# Nanobody variants against the flagellar protein FlgA

The target was flagella basal body P-ring formation protein FlgA from Rhodobacterales.

Target sequence: MQRLVLLCLAAFLAAPPARAGTVVPARPIRGQSILTAGDLTLSDADTPGALSSIEEAVGKEAKVTLYTGRPILVNQIGEPALVERNQLVRMTYADGRLSITAEGRALDRAGVGEEVRVMNLTSRQVVTGQVTPRGGVMVAR

Starting nanobody (VHH), numbered sequentially along the chain: QVQLVESGGGLVQVGGSLRLSCVVSGSISRNSFLGWYRQAPGKRREMVADIDSGGRTDYAGSVKGRFTISRDNAKKTSYLQMNNVKPEDTGVYYCRLIQDRSYWGQGTQVTVSS

Here is the predicted structure of the unmutated complex.
């Protein structure tokens, strides 16, 4: 008599959890080259900090040489470079009320939307900013 | 905290039109870029269009003349007007804001059918 409704809602009756995949190179990938889907495959390894999605890697730049079968770490890839180390760049200080521009020298290689260190050529101060789609650097103060 | 929300994706017939919107919650800097990117399965995420706060635009060659990006600074909104769409325009469309850092929306699916 009387169904006590079981609140055992912890029934993860779903199919077994999908195996965690880790993205590895299918062949050696030189640093500064652009990743393609054909360069990548999944491995059964479960490595902390490693990429798990081939889709998210395609079109990114290898920041170091990547070796066949070794897990690719998230920090080993990034946006394709738009700004090179030692490149002269236009700096814009984005403070919301003033728009100040200066000339700077990039200290890092970086792609659109990535952080880059830049030395202001007038003040010699090093600041960090974001690479813009136009090849400049936007600095927040 | 800055967040971007896309809307307006869906199914559209070849040759048709669709308008995507991206609303930014939080602060937008005076010197900022709003943009639209897209990704088809197995392909890289690619720039479609971007616009700076002064209204200057840039477009991928494959969409120039068919797509128009705009922004309404008062509404903190970016729009992508897609005209004369083609099957190759199918993909997930992402809004991007670049200012103090780079921000992405979660994407909206656009599917072009015959």
């Amino acid at each position: 008599m009387q169904r006590l409704v079981l609140l055992c809602l912890a029934a993860f009756l779903a199919a077994p959890p999908a195996r965690a995949g880790t993205v590895v190179p299918a062949r050696p990938i030189r640093g500064q080259s652009i990743l393609t889907a054909g360069d990548l495959t999944l491995s059964d390894a479960d490595t902390p900090g490693a990429l798990s999605s081939i889709e998210e890697a395609v079109g990114k730049e290898a920041k170091v040489t990547l070796y066949t079968g070794r897990p690719i770490l998230v920090n080993q890839i990034g946006e394709p470079a738009l700004v090179e180390r030692n490149q002269l760049v236009r700096m814009t200080y984005a403070d919301g009320r003033l728009s100040i521009t200066a000339e700077g020298r990039a200290l890092d290689r970086a792609g659109v939307g990535e952080e880059v260190r830049v030395m202001n050529l007038t003040s010699r101060q090093v600041v960090t900013g974001q690479v813009t789609p136009r090849g400049g650097v936007m600095v927040a103060r | 905290q800055v967040q971007l929300v896309e809307s307006g994706g869906g199914l559209v017939q070849v040759g048709g039109s669709l308008r995507l919107s991206c609303v930014v919650s939080g602060s937008i800097s005076r010197n900022s870029f709003l943009g639209w990117y897209r990704q088809a399965p197995g392909k890289r995420r690619e720039m479609v269009a971007d616009i700076d706060s002064g209204g200057r635009t840039d477009y991928a060659g494959s969409v120039k003349g068919r797509f128009t990006i705009s922004r309404d600074n008062a509404k903190k909104t970016s729009y992508l007007q897609m005209n004369n769409v083609k099957p190759e325009d199918t993909g997930v469309y992402y809004c991007r804001l670049i200012q103090d850092r780079s921000y992405w929306g979660q994407g909206t699916q656009v599917t072009v059918s015959s």

All structures and effects come from comparing predicted interfaces, and none was measured.

## CDR2 and CDR3 around target P133 and R134

The first mutant combined D50E in CDR2 with I98L in CDR3. Both original residues rested against target P133, and D50 also formed a salt bridge with target R134. The pair was predicted to impair binding severely, and the starting sequence remained the working design. No reliable bound arrangement emerged. Although the swaps preserved charge and hydrophobicity, a longer acid or a differently branched side chain may have fitted poorly around the proline.

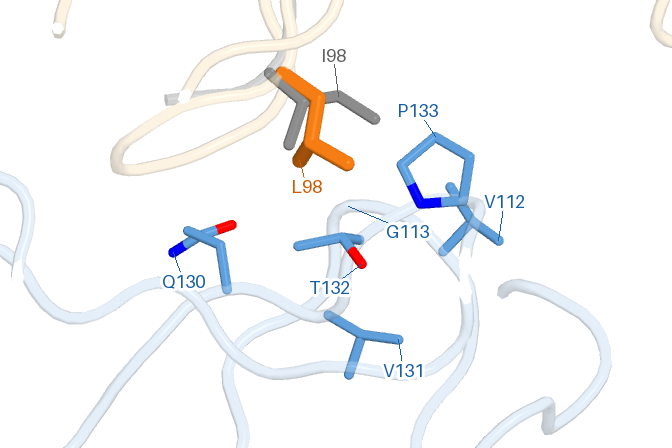
Binder I98L near target Q130, T132 and P133, laid onto the earlier design's pose, with the old side chain gray, the new one orange and target residues blue. Each close-up shows one of several predicted models, with close polar atoms joined by dashes; a bond that most other predictions lack is treated as absent in the text.

R56S in CDR2 was paired with R96L in CDR3. R56 had hydrogen-bonded to target R134 through its own backbone, while R96 lay against target V112 and bonded to its backbone. This mutant was predicted to improve binding and became the working design. S56 kept the backbone bond and added a side-chain bond to R134, whereas L96 only grazed target V112 and P133. Binder D52 gained a salt bridge with R134, and binder I98 settled against target Q130 and T132. Removing positive charge near R134 may have helped, although the swaps were not tested separately.

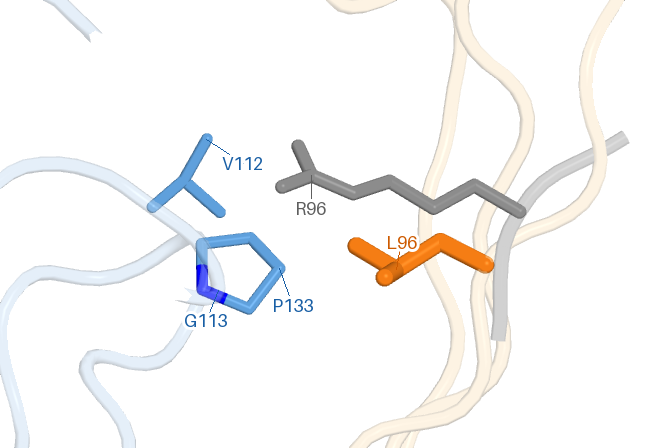
Binder R96L with target V112, G113 and P133.

D50Y and D52L replaced the CDR2 aspartates that formed salt bridges with target R134, of which D50 also touched target P133. Binding was predicted to be greatly impaired, and the mutant was dropped. It could not be placed on the target with confidence, plausibly because bulky, uncharged side chains left the arginine without its acidic partners.

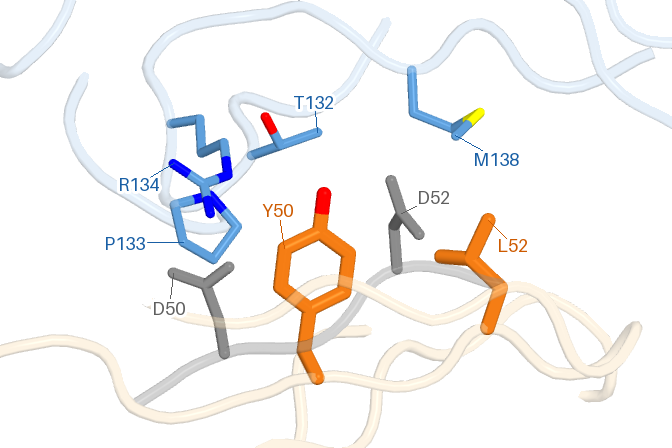
Binder D50Y and D52L with target T132, P133, R134 and M138.

## CDR1, CDR3 and the surface from target A94 to M138

Q99A shortened a CDR3 glutamine that only brushed target A94, Q130 and M138. The swap was predicted to improve binding and was carried forward. A99 made the same faint contacts, but binder R30 now lay against target D95 and bonded to it through its own backbone, while binder I98 eased away from Q130. The smaller residue may have left room for CDR1 to settle against the target loop.

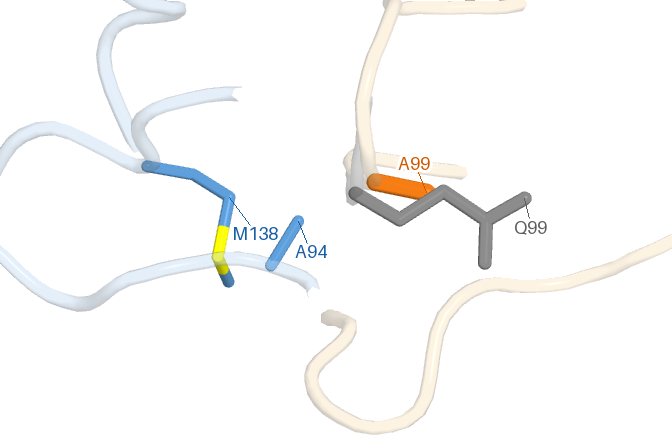
Binder Q99A with target A94 and M138.

R30Y altered that CDR1 arginine, which also made a backbone-to-backbone bond with target A94 and bonded to the backbone of D95. Prediction indicated impaired binding, so R30 stayed. The tyrosine lay against target G96 and R97 instead. Binder S29 lost A94, and binder N31 lost target T92 and Y93 while gaining a bond to the backbone of target L98. Binder S102 also gained a bond to target Q130. The ring seemed to have drawn CDR1 into a less favorable position.

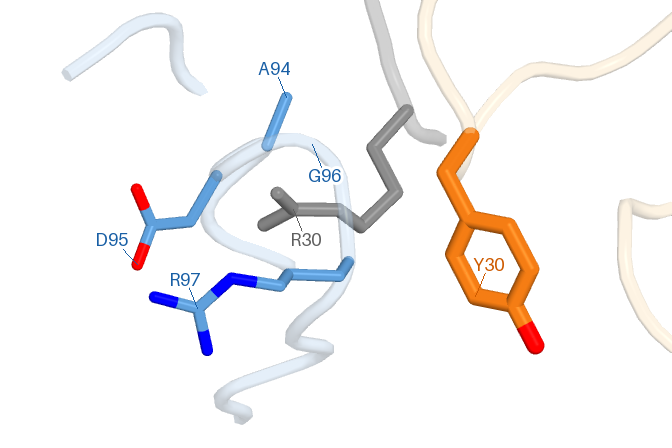
Binder R30Y with target A94, D95, G96 and R97.

S56Y and S102Q were introduced together. S56 had bonded to target R134, and S102 in CDR3 sat against target G113, bonding to its backbone and to target Q130. A large impairment of binding was predicted, and neither swap was kept. The mutant had no dependable pose. Both swaps enlarged a small hydrogen-bonding residue, so crowding at either site was possible.

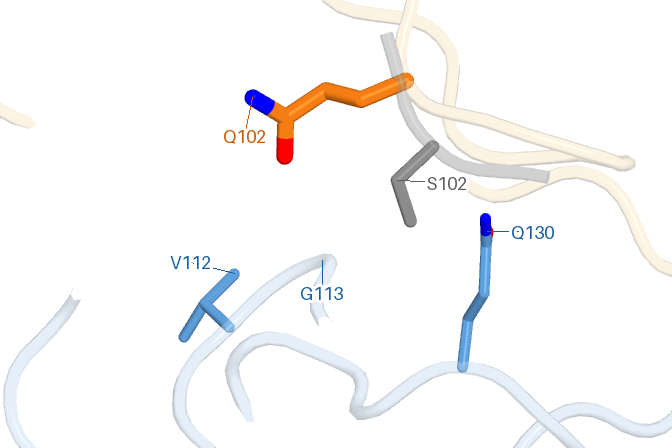
Binder S102Q with target V112, G113 and Q130.

S32N changed a CDR1 serine at the edge of target M138. Predicted binding was essentially unchanged, and the working design stood. The asparagine made equally slight contact, suggesting that a modest polar side chain fitted here without adding anything.

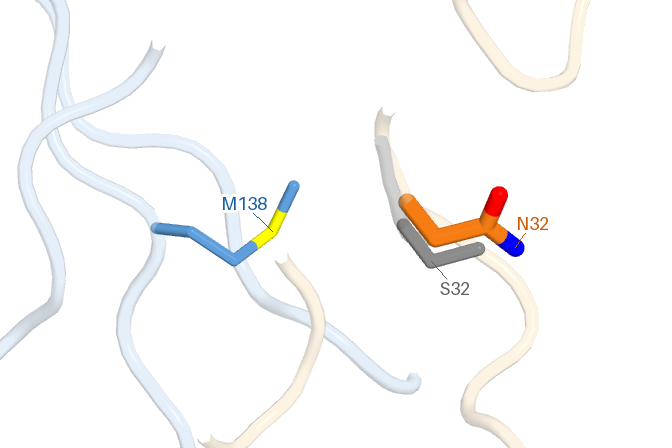
Binder S32N with target M138.

The next mutant carried D58W in CDR2 and I98V in CDR3. D58 scarcely reached target R134, and I98 lay loosely over target G113, Q130 to P133, and M138. No clear change in binding was predicted, so neither swap was adopted. W58 stayed peripheral, while V98 fitted against Q130, T132 and P133. Binder D50 also moved against R134, and framework R44 against target P80. The closer contacts did not explain the neutral result.

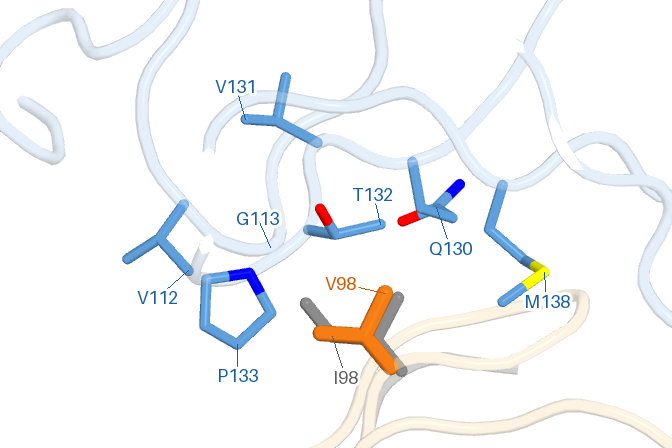
Binder I98V with target G113, Q130, T132, P133 and M138.

S102P alone replaced the serine bonded to target G113 and Q130. It was predicted to impair binding strongly and was discarded. The proline still touched G113 but made none of the serine's hydrogen bonds. Binder I98 and D100 gained contacts nearby, yet binder S29 lost target A94 and binder R30 lost its backbone bonds to A94 and D95. Proline lacks both a hydroxyl and a backbone NH, and its rigidity may also have shifted the binder.

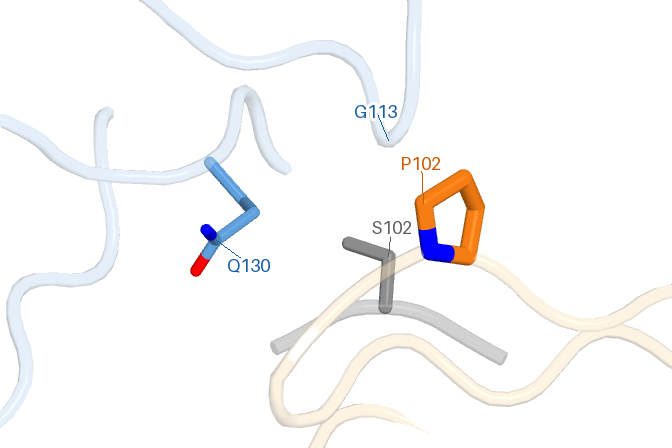
Binder S102P with target G113 and Q130.

S32R returned to the serine bordering target M138. Here the prediction was sharply impaired binding, and S32 was retained. The arginine found no consistent partner, and binder S29 and R30 again lost contacts with target A94 and D95. Since asparagine had been tolerated, the greater length or positive charge probably displaced CDR1.

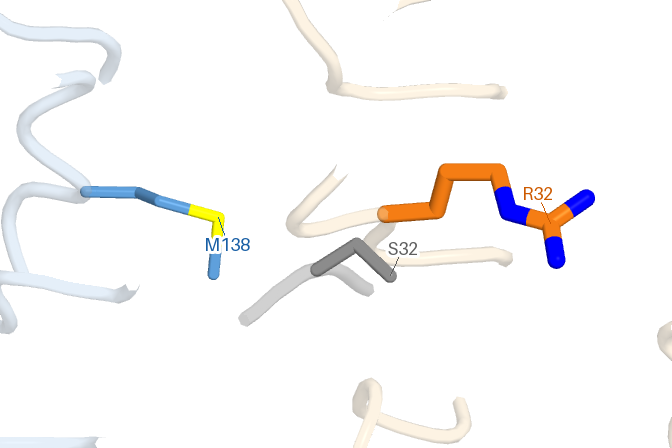
Binder S32R with target M138.

## The target A94 loop, R134 and G113

R30S was combined with D58W. R30 had engaged target A94 and D95, whereas D58 made little contact with target R134. Together they were predicted to impair binding and were set aside. S30 bonded to the backbone of target G96 instead, and W58 remained marginal. Binder N31 lost contacts with target T92, G96 and L98, although binder M47 and I98 reached target P133 and G113, respectively. A loosened CDR1 was a plausible cause, but neither swap could be singled out.

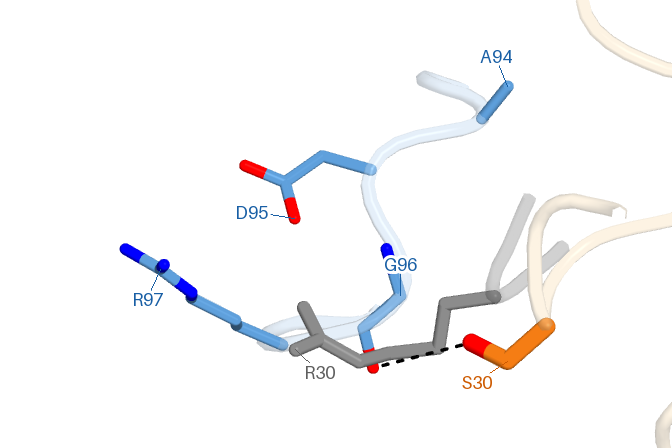
Binder R30S with target A94, D95, G96 and R97.

F33W in CDR1 accompanied S56T. F33 had rested on target T132, P133, R134 and M138, and S56 bonded to R134 through backbone and side chain. This combination was predicted to impair binding, leaving the working design in place. W33 lost M138, T56 kept only the backbone bond, and binder S29 and R30 lost contacts with target A94 and D95. Binder I98 gained target G113 and Q130. The larger ring may have fitted less well, though the threonine could also have contributed.

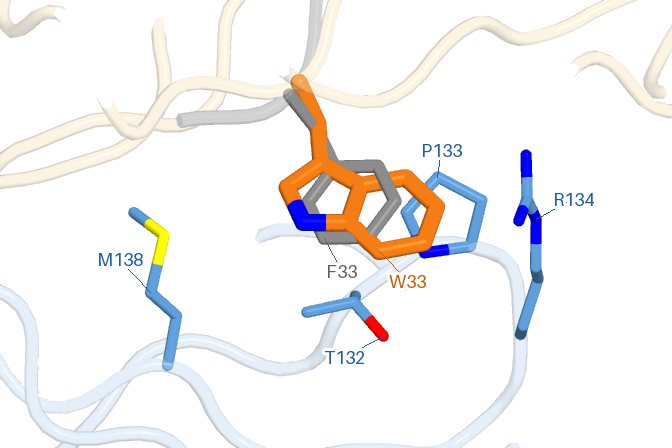
Binder F33W with target T132, P133, R134 and M138.

S56Y was tried again, now with R101K in CDR3. S56 was bonded to target R134, and R101 only skimmed target Q130. Binding was predicted to stay about the same, and the mutant was not taken forward. Y56 kept the backbone bond, and K101 remained peripheral. The serine hydroxyl thus appeared dispensable, making S102Q the likelier problem in the earlier pairing with S56Y.

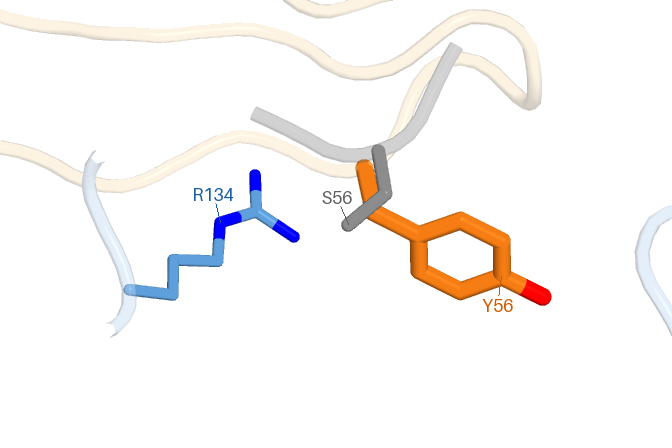
Binder S56Y with target R134.

R30S was next paired with I98V, replacing the arginine at target A94 and D95 and the isoleucine lying loosely over target Q130 to P133. The prediction was improved binding, and this became the working design. S30 kept the backbone-to-backbone bond with A94 and added a side-chain bond to its backbone. V98 fitted against Q130, T132 and P133, binder S102 gained a backbone bond to Q130, and binder N31 lost target T92. Neither swap had helped alongside D58W, so they may have depended on each other, or the tryptophan may have masked a benefit.

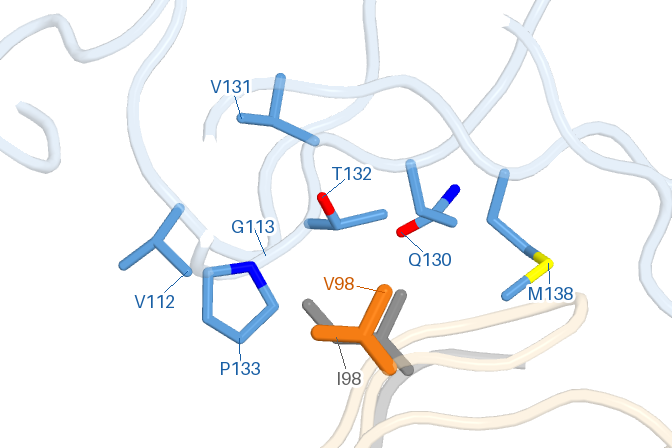
Binder I98V with target G113, Q130, T132, P133 and M138.

S56F and S102G replaced the serines bonded to target R134 and to target G113 and Q130, respectively. They were predicted to impair binding and were not kept. F56 retained its backbone bond, and G102 bonded only to the backbone of G113. Binder D50, V98 and D100 gained contacts, but binder S29 and S30 lost target A94. Because an aromatic residue had been tolerated at binder position 56, loss of the S102 hydroxyl seemed the likelier cause.

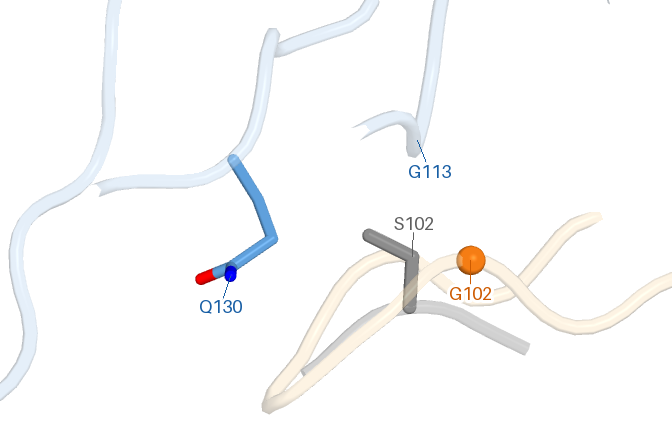
Binder S102G with target G113 and Q130.

## The interface as a whole

The best design carried R30S, R56S, R96L, I98V and Q99A. It was predicted to improve binding greatly over the start, with a confidently modelled interface.

Final sequence: QVQLVESGGGLVQVGGSLRLSCVVSGSISSNSFLGWYRQAPGKRREMVADIDSGGSTDYAGSVKGRFTISRDNAKKTSYLQMNNVKPEDTGVYYCLLVADRSYWGQGTQVTVSS

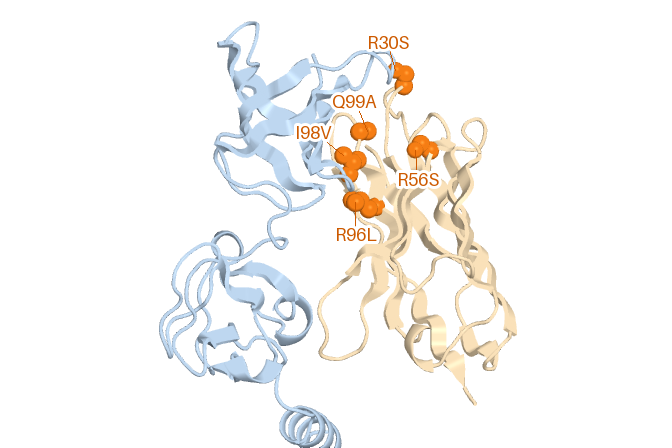
The final complex, with the target pale blue, the binder pale orange and side chains that differ from the start as orange spheres.

The predictions favored surrounding target R134 with binder D50 and D52, with F33 spanning target T132 to R134 and M138. Nearby, they favored a compact valine at binder position 98, alanine at 99, and serine and leucine in place of the arginines at 56 and 96. Binder S102 supplied a small hydroxyl side chain for target G113 and Q130, and no mutant that replaced it fared well. In CDR1, S29, S30 and N31 held the target loop around A94, a grip that weakened in many impaired mutants. Binder positions 58 and 101 appeared peripheral. The predictions argued against tyrosine at binder position 30, arginine at 32 and proline at 102 and, on the weaker evidence of paired swaps, against enlarging F33 or replacing the aspartates that face target R134.